# Antibody mutants against a bacterial thiamine-binding protein domain

The target is a bacterial thiamine-binding protein domain-containing protein: MKTIAQLTYIPLETHNPREKVQDLLEHLAQFDVQIEVGYLATTIIGHPDVVFEAIQELYKIMAVESSKFRFHVELLSPEAG

The starting binder is an antibody Fv with a heavy and a light chain: VH: QVQLQESGPGLVKPSETLSLTCTVSGFSLAYFFWHWVRQAPGKGLEWLGVIYLGGPAKYNTPFTSRLTISVDTSKNQFSLKLSSVTAADTAVYYCARLNVSTGPHWGQGTLVTVSS VL: EIVLTQSPDFQSVTPKEKVTITCRASQSVGYYLHWYQQKPDQSPKLLIKHASTLLSGIPSRFSGSGSGTDFTLTINSLEAEDAATYYCQQTWRAPKTFGQGTKLEIK

Backbone model:
């Protein structure tokens, strides 16, 4: 059973938002998830426990690194199999 | 299941380019981040760089002018080129998927010797 | 660049004794500090992730602690098979640097 999550991070008070996004992608890559980087969002695919752990850790990092941001998470119902 | 295998010449002359390829089996390399790490004889591990499909490679600072990491999705391979080598570049070179959730996947390592 | 400094560089240890290895980071890495074990002619093996979490299959005699800049790997009752070189690695910021290593030998 795999969970699909679409993630969007919008830092609101940073001098280098592209660098911040790249740093977050490198953190995300430490988890056992497939990562698809798109123009509008990044999609991750993996076991639900790992996907939710990754989301939680990204939020913690965002909170340390920025005082203001938006973090969008959209989850697709689990795939069979 | 997942296997990484380094390949390339074991001997490279000084000032030439060291070139290695990592062949990945069991996963599509398109979905993950891929690393090169090296270890000089009797020395510690040195992180060289990382790449993912569609993104820029990122390199350890001393190597930014000499190191290129690239991906060939048709062969499910990623590669390392290190230009202008010296004896200091003699090392065992590892390709790896360095996640920490369930643990990393390493290649077996390949020794590359830089010698006249 | 985040430099990781391990201590000691080398230690000769009697079986069943407690071993402590430290890793100090030049700037904070939060909990993004991991411990590897490497035996001769082998690829490194991850023991502990995120400072203190043991990987599946790693014996409970291994433990890790710390956060920020100061981290400790402990082997509570050393066994002969634990003779190896141990590395810390930070993954907070690229370059994802390793410590210089700590070699453990059995007396």
């Amino acid at each position: 059973m795999k969970t699909i999550a679409q993630l969007t991070y919008i830092p609101l008070e940073t001098h280098n938002p592209r660098e911040k996004v790249q740093d977050l992608l490198e953190h995300l890559a430490q988890f056992d998830v497939q990562i698809e980087v798109g123009y509008l969002a990044t999609t991750i695919i993996g076991h639900p426990d790992v996907v939710f752990e990754a989301i939680q850790e990204l939020y913690k990092i965002m909170a340390v690194e920025s005082s203001k941001f938006r973090f969008h998470v959209e989850l697709l119902s689990p795939e069979a199999g | 299941q997942v296997q990484l295998q380094e390949s390339g010449p074991g001997l490279v002359k000084p000032s030439e380019t060291l070139s290695l390829t990592c062949t990945v089996s069991g996963f599509s390399l398109a979905y993950f981040f891929w690393h090169w790490v090296r270890q000089a004889p009797g020395k510690g591990l040195e992180w060289l760089g990382v790449i993912y499909l569609g993104g820029p490679a990122k390199y350890n600072t001393p190597f930014t002018s000499r190191l290129t990491i690239s991906v060939d999705t048709s062969k499910n391979q990623f590669s390392l080129k290190l230009s202008s080598v010296t004896a200091a570049d003699t090392a065992v070179y590892y390709c790896a998927r360095l996640n920490v959730s369930t643990g990393p996947h390493w290649g077996q390592g390949t020794l590359v010797t830089v010698s006249s | 660049e985040i430099v990781l400094t391990q201590s000691p560089d080398f230690q000769s240890v009697t079986p069943k004794e407690k071993v402590t290895i430290t890793c100090r980071a030049s700037q904070s890495v939060g909990y993004y500090l991991h411990w590897y074990q490497q035996k001769p002619d082998q690829s490194p093996k991850l023991l502990i992730k995120h400072a203190s979490t043991l990987l599946s299959g790693i014996p409970s005699r291994f433990s890790g602690s710390g956060s920020g800049t100061d981290f400790t790997l402990t082997i509570n009752s050393l066994e002969a098979e634990d003779a190896a070189t141990y590395y810390c690695q930070q993954t907070w910021r690229a370059p994802k640097t390793f410590g210089q290593g700590t070699k453990l030998e059995i007396k």

The site combines a helical face, a loop and a strand. The light chain meets the target's helices around Glu26, His27, Gln30, Glu57, Ile61 and Glu65. CDR-H3 sits against the target's loop at Asp32, while CDR-H1 and CDR-H2 follow its strand from Gln34 to Val37.

All structures and binding effects here come from computation, not measurement. Each mutant is built on, and compared with, the best design so far, called the incumbent. Numbering is sequential along each chain. Binder residues are marked heavy or light, and unmarked numbered residues belong to the target.

## CDR-L3 and the helix around Gln30

What happens with phenylalanine in place of heavy Tyr31, proline in place of light Thr91 and histidine in place of light Lys96?

The mutant underperforms the starting design in silico by a wide margin, and cannot be placed reliably on the target. Originally, heavy Tyr31 lies along the strand, light Thr91 hydrogen-bonds to Gln30, and light Lys96 forms a salt bridge with Glu26. Proline cannot donate hydrogen bonds and histidine is usually uncharged, but the individual effects cannot be separated.

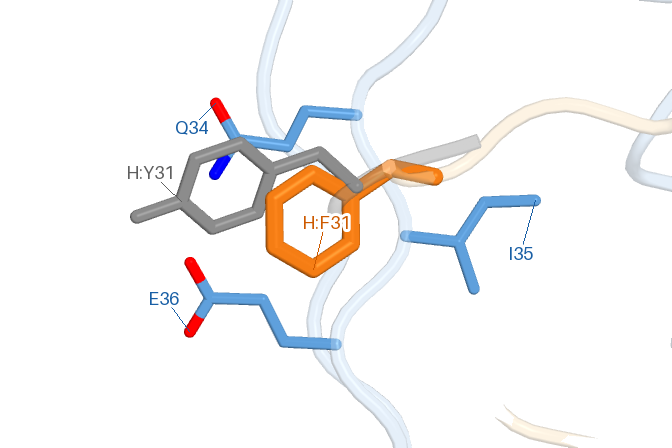
Phenylalanine in place of heavy Tyr31 near Gln34, Ile35 and Glu36, with the old side chain gray, the new one orange and target residues blue. These views use one predicted model apiece and draw its polar contacts as dashes; some don't hold up in repeat predictions, and the text doesn't count them.

What about tryptophan in place of light Lys96?

It outperforms the start in silico and becomes the incumbent. The salt bridge to Glu26 gives way to packing against Ala29 and Gln30, and elsewhere light Lys49 pairs with Glu53. Covering this helix with a broad ring is probably worth more than the lysine's ion pair, which must compete with water.

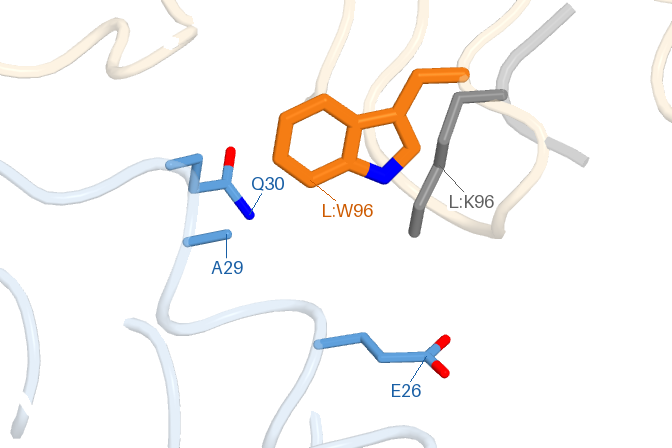
Tryptophan in place of light Lys96, with the target's Glu26, Ala29 and Gln30.

## The heavy chain along the strand

How does glutamine fare in place of heavy Phe32?

Predicted binding is about the same, so the incumbent stays. The phenylalanine rests against Val33 and Gln34, whereas glutamine hydrogen-bonds to the backbone of Val33. In this part of CDR-H1, a polar bond seems a fair exchange for ring packing.

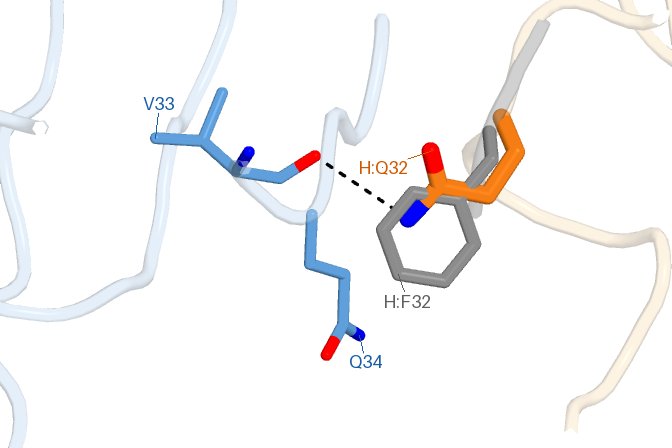
Glutamine in place of heavy Phe32, beside the target's Val33 and Gln34.

What does leucine do in place of heavy Tyr52?

The mutant draws level in silico and is not kept. This CDR-H2 tyrosine touches Ile35 and Val37 and hydrogen-bonds to both backbones, while leucine keeps only the packing against Ile35. Those bonds may add little net benefit, or a new contact between heavy Pro56 and Gln22 may compensate.

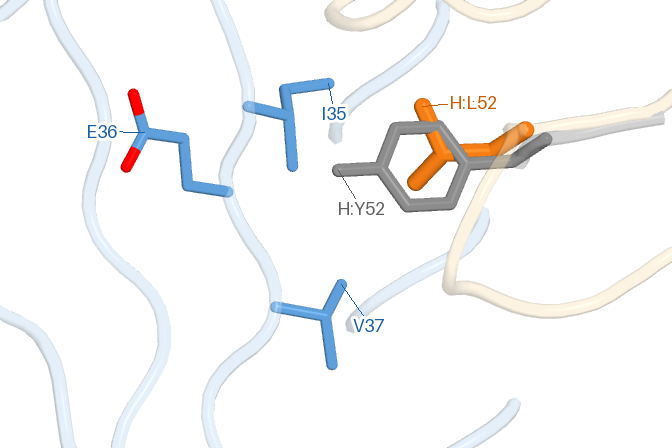
Leucine in place of heavy Tyr52, with the target's Ile35, Glu36 and Val37.

And isoleucine in place of heavy Tyr31?

This one underperforms badly in silico. The tyrosine lies across Gln34 and Glu36 while its main chain hydrogen-bonds to that of Ile35. Isoleucine retains only the Gln34 contact. Losing a backbone bond through a side-chain change suggests that CDR-H1 no longer sits closely against the strand.

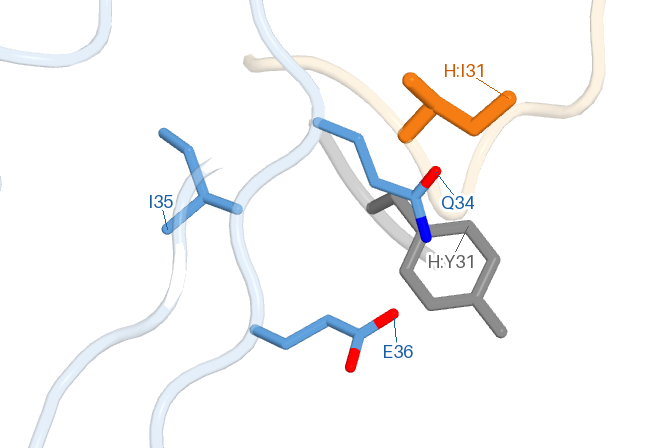
Isoleucine in place of heavy Tyr31, with the target's Gln34, Ile35 and Glu36.

What comes of combining glutamine in place of heavy Phe32, leucine in place of heavy Tyr52, arginine in place of heavy Gly55 and leucine in place of light Ala94?

The combination outperforms the incumbent in silico, and all four mutations carry forward. Heavy Gln32 again bonds to the Val33 backbone, while heavy Leu52 only grazes the strand. Where glycine had no lasting contact, heavy Arg55 hydrogen-bonds to Gln22 and lies against Leu25 and Val37. Light Leu94 rests on Glu26, which alanine hardly reached. Since the first two mutations were neutral alone, the longer reach of the other two plausibly explains the gain, though neither is tested separately.

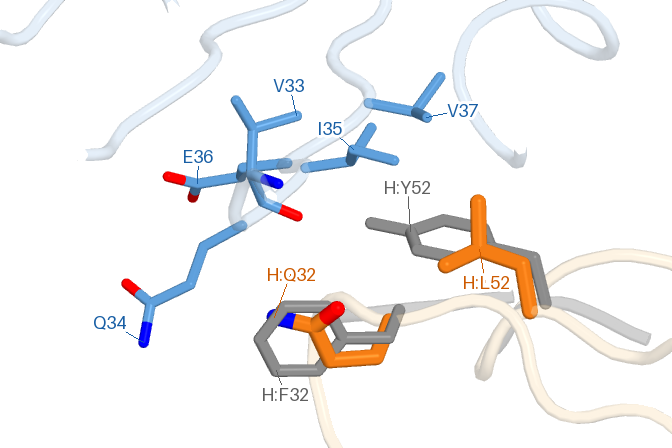
Leucine in place of heavy Tyr52 and glutamine in place of heavy Phe32, along the target from Val33 to Val37.

## The loops around the acidic residues

What is the effect of tyrosine in place of light Arg93?

In silico, the mutant underperforms. The arginine's salt bridge with Glu65 becomes a hydrogen bond from a neutral side chain. Light Trp92 also loses its contact with Glu65, and the bridge from light Lys49 to Glu53 disappears. This acidic patch appears to prefer a positive partner.

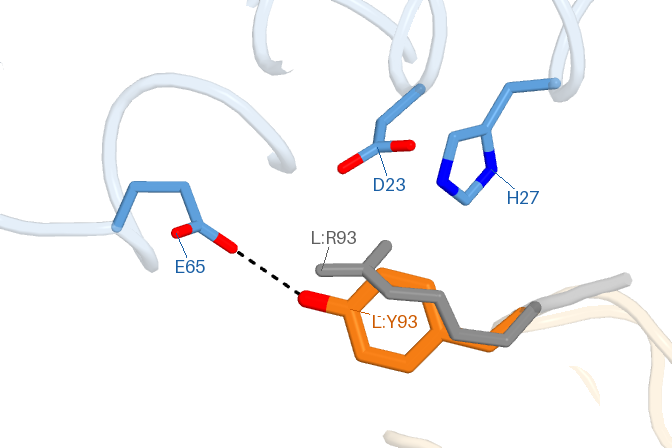
Tyrosine in place of light Arg93, near the target's Asp23, His27 and Glu65.

How does the binder take tryptophan in place of heavy Leu98, tyrosine in place of heavy Ser101 and glutamate in place of light Leu94?

It underperforms heavily in silico, and no dependable binding mode emerges. In the incumbent, heavy Leu98 skims Ala29 and Gln30, heavy Ser101 touches Phe31 and bonds to the Asp32 backbone, and light Leu94 meets Glu26. Two large rings may crowd CDR-H3, and the new glutamate may repel Glu26, but neither explanation is isolated.

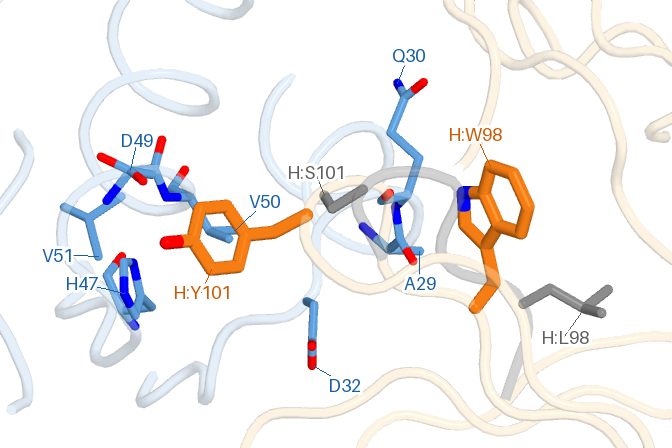
Tyrosine in place of heavy Ser101 and tryptophan in place of heavy Leu98, laid onto the incumbent's pose near the target's Ala29, Gln30, Asp32 and Val50.

What about phenylalanine in place of heavy Tyr31, methionine in place of heavy Arg55, arginine in place of heavy Lys58 and glutamine in place of light Tyr32?

Together they underperform in silico. Heavy Phe31 preserves the tyrosine's strand contacts, and heavy Arg58 keeps the salt bridge to Glu26. Heavy Met55, however, loses the Gln22 bond and only brushes Leu25. Light Gln32 still reaches Gln30, Glu57 and Ile61, but no longer bonds to the Glu57 backbone, and neighboring light Tyr31 lets go of Glu57. The contacts point toward the methionine and glutamine without proving either responsible.

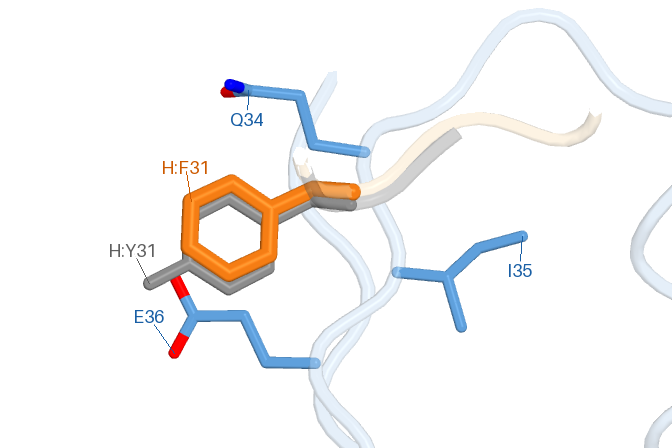
Phenylalanine in place of heavy Tyr31, beside the target's Gln34, Ile35 and Glu36.

How does tyrosine do in place of light Trp96?

It underperforms the incumbent in silico. Tryptophan presses against Ala29 and Gln30, while tyrosine makes only glancing contact with them and Glu26. Being aromatic is apparently not enough here, and the larger indole seems better able to span the gap to the helix.

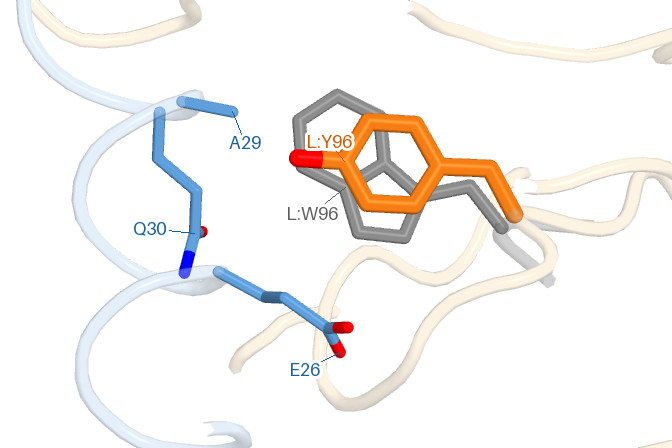
Tyrosine in place of light Trp96, with the target's Glu26, Ala29 and Gln30.

## CDR-L1 and CDR-H3

What follows from lysine in place of heavy Tyr31, serine in place of heavy Asn99, lysine in place of heavy Thr102 and leucine in place of light Tyr32?

The mutant underperforms sharply in silico and docks differently. Heavy Lys31 leaves the strand and ends up near the like-charged Lys60. Heavy Ser99 and heavy Lys102 lose their predecessors' hold on Asp32, and light Leu32 lands on Gln22 and Leu25 instead of Glu57 and Ile61. With the whole binder displaced, these contacts say little about any single mutation.

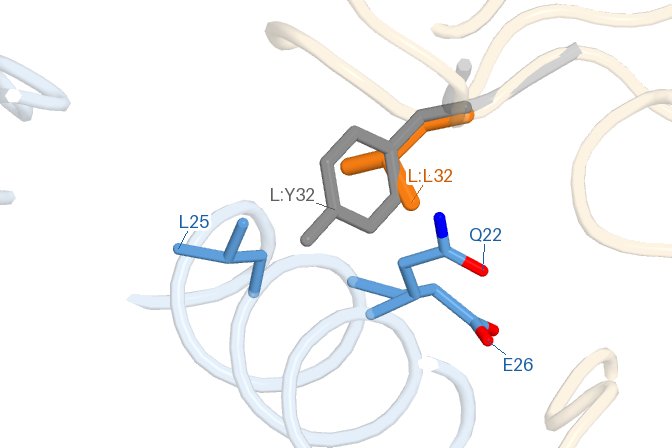
Leucine in place of light Tyr32, with the incumbent laid onto the mutant's pose near the target's Gln22, Leu25 and Glu26.

And leucine in place of light Tyr32 on its own?

The computed result is essentially unchanged, and the tyrosine stays. Leucine gives up the Glu57 hydrogen bonds and the Gln30 contact but still leans on Ile61, while light His50 picks up Glu53. Hydrophobic contact with Ile61 may be what this position mainly supplies. The leucine alone does not account for the previous mutant's fall.

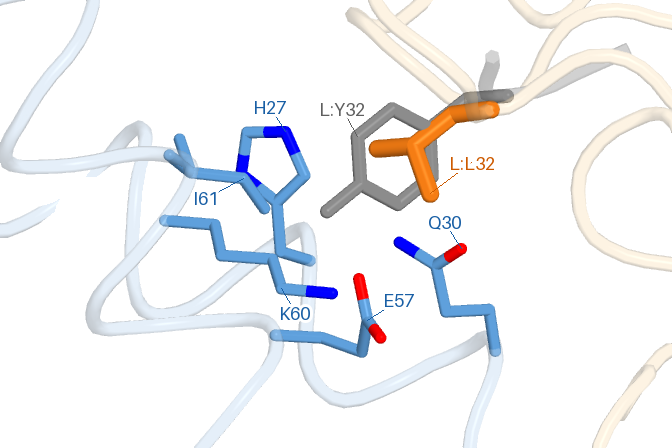
Leucine in place of light Tyr32, among the target's His27, Gln30, Glu57, Lys60 and Ile61.

What happens with serine in place of heavy Asn99, tyrosine in place of heavy Ser101, serine in place of light Tyr32 and asparagine in place of light Leu94?

This set underperforms severely in silico, and its position on the target is uncertain. It alters residues that touch Phe31, Asp32, Ile61 and Glu26 all at once. Both mutants carrying heavy Tyr101 lack a reliable pose, which hints at limited room there, but both also replace light Leu94.

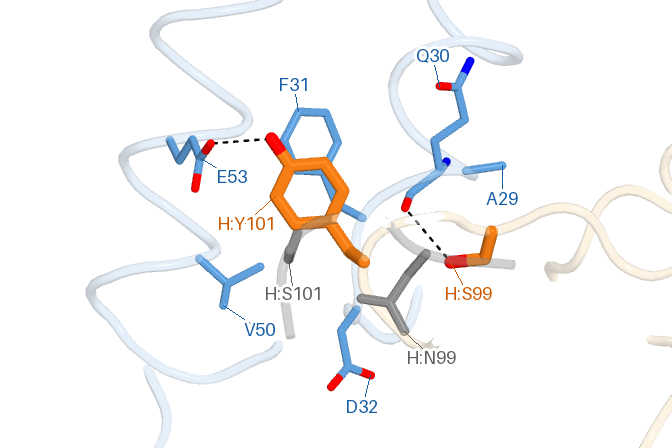
Tyrosine in place of heavy Ser101 and serine in place of heavy Asn99, near the target's Gln30, Phe31, Asp32, Val50 and Glu53.

## From the Asp32 loop to Gln34

How does a mutant fare with valine in place of heavy Leu29, tyrosine in place of heavy Phe33 and threonine in place of heavy Asn99?

It outperforms in silico and takes over as incumbent with all three mutations. Heavy Thr99 keeps the asparagine's contacts with Phe31 and Asp32, adding packing against Gln30 and a hydrogen bond to Asp32. Heavy Tyr33 stays on Ala29 and Ile35 but loses Leu28, and heavy position 29 has no persistent target contact either way. Nearby, heavy Phe27 reaches Gln34, heavy Gln32 bonds to the Phe31 backbone, and the main chain of heavy Thr102 bonds to Asp32. Richer hydrogen bonding around the loop is a likely reason for the gain, though no one mutation can claim it.

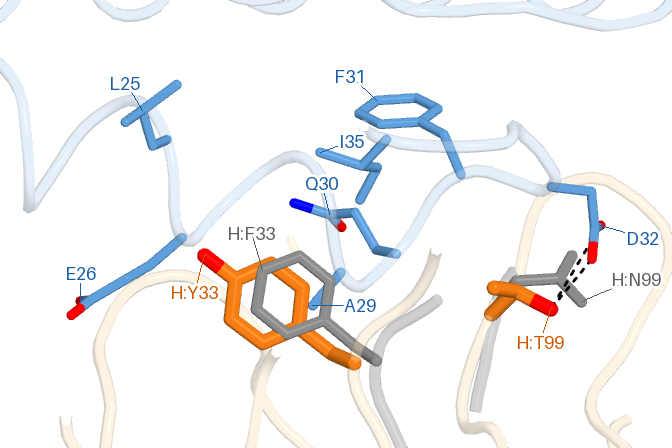
Tyrosine in place of heavy Phe33 and threonine in place of heavy Asn99, with the target's Ala29, Gln30, Phe31, Asp32 and Ile35.

What about threonine in place of heavy Tyr31, arginine in place of heavy Lys58, leucine in place of heavy Val100 and tyrosine in place of light Lys49?

The mutant roughly ties in silico, leaving the incumbent in place. Heavy Thr31 loses Glu36 but, unlike the earlier isoleucine, keeps the backbone bond to Ile35. Heavy Arg58 still pairs with Glu26, and heavy Leu100 adds packing against Gln30. The framework salt bridge from light Lys49 to Glu53 goes, as do some CDR-H3 bonds to Asp32, while heavy Ser101 gains a bond to Glu53. Gains and losses may cancel.

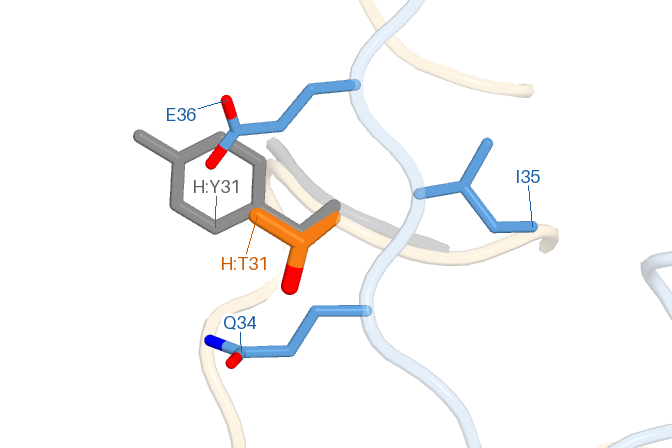
Threonine in place of heavy Tyr31, with the target's Gln34, Ile35 and Glu36.

What does leucine do in place of heavy Phe27?

It underperforms in silico. The phenylalanine rests against Gln34, whereas leucine has no lasting contact with the target, and the bond from heavy Gln32 to the Phe31 backbone also goes. The ring may both touch the strand and help shape CDR-H1.

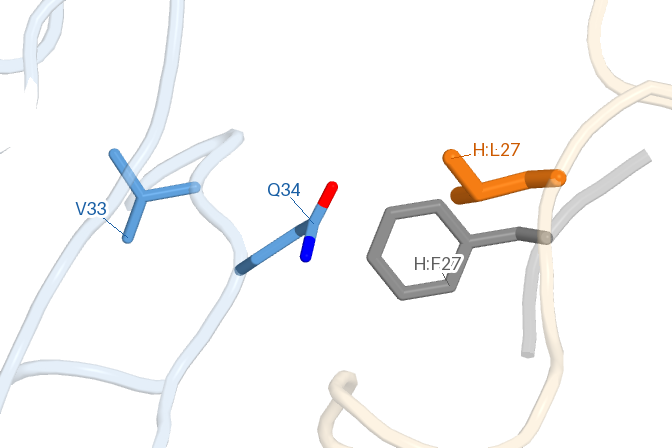
Leucine in place of heavy Phe27, near the target's Val33 and Gln34.

## The interface as a whole

The best design, which far outperforms the start in silico and has a confidently predicted interface, is: VH: QVQLQESGPGLVKPSETLSLTCTVSGFSVAYQYWHWVRQAPGKGLEWLGVILLGRPAKYNTPFTSRLTISVDTSKNQFSLKLSSVTAADTAVYYCARLTVSTGPHWGQGTLVTVSS VL: EIVLTQSPDFQSVTPKEKVTITCRASQSVGYYLHWYQQKPDQSPKLLIKHASTLLSGIPSRFSGSGSGTDFTLTINSLEAEDAATYYCQQTWRLPWTFGQGTKLEIK

It differs from the start by heavy Val29, heavy Gln32, heavy Tyr33, heavy Leu52, heavy Arg55, heavy Thr99, light Leu94 and light Trp96.

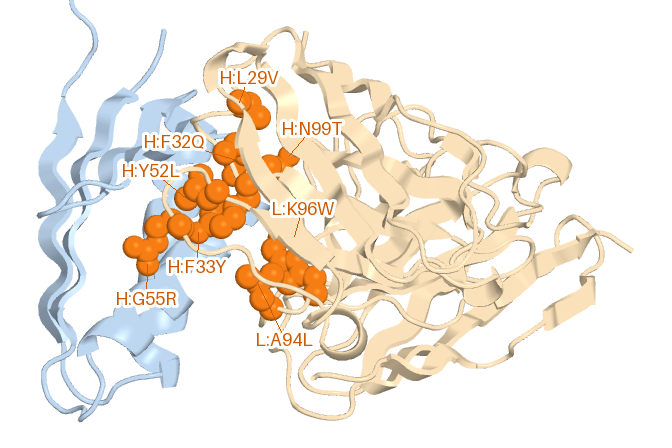
The whole complex, with the target pale blue, the binder pale orange and side chains that differ from the start as orange spheres.

What does this target want from a binder?

Along the strand, the predictions favor phenylalanine at heavy 27 and a residue at heavy 31, such as tyrosine, that preserves the backbone bond to Ile35. Heavy 32 and heavy 52 are more forgiving. Around Asp32, the favored design pairs heavy Arg97 with small hydroxyl-bearing residues at heavy 99, 101 and 102.

On the helices, the predictions favor tryptophan at light 96 over Ala29 and Gln30, arginine at light 93 opposite Glu65, and tyrosine or leucine at light 32 against Ile61. The best design also keeps light Trp92 against His27 and a positive charge at heavy 58 for Glu26.

They disfavor isoleucine at heavy 31, leucine at heavy 27, and tyrosine at light 93 or 96. Bulky residues at heavy 98, 101 or 102, proline at light 91 and polar residues at light 94 also look risky, although that evidence comes only from combined mutations.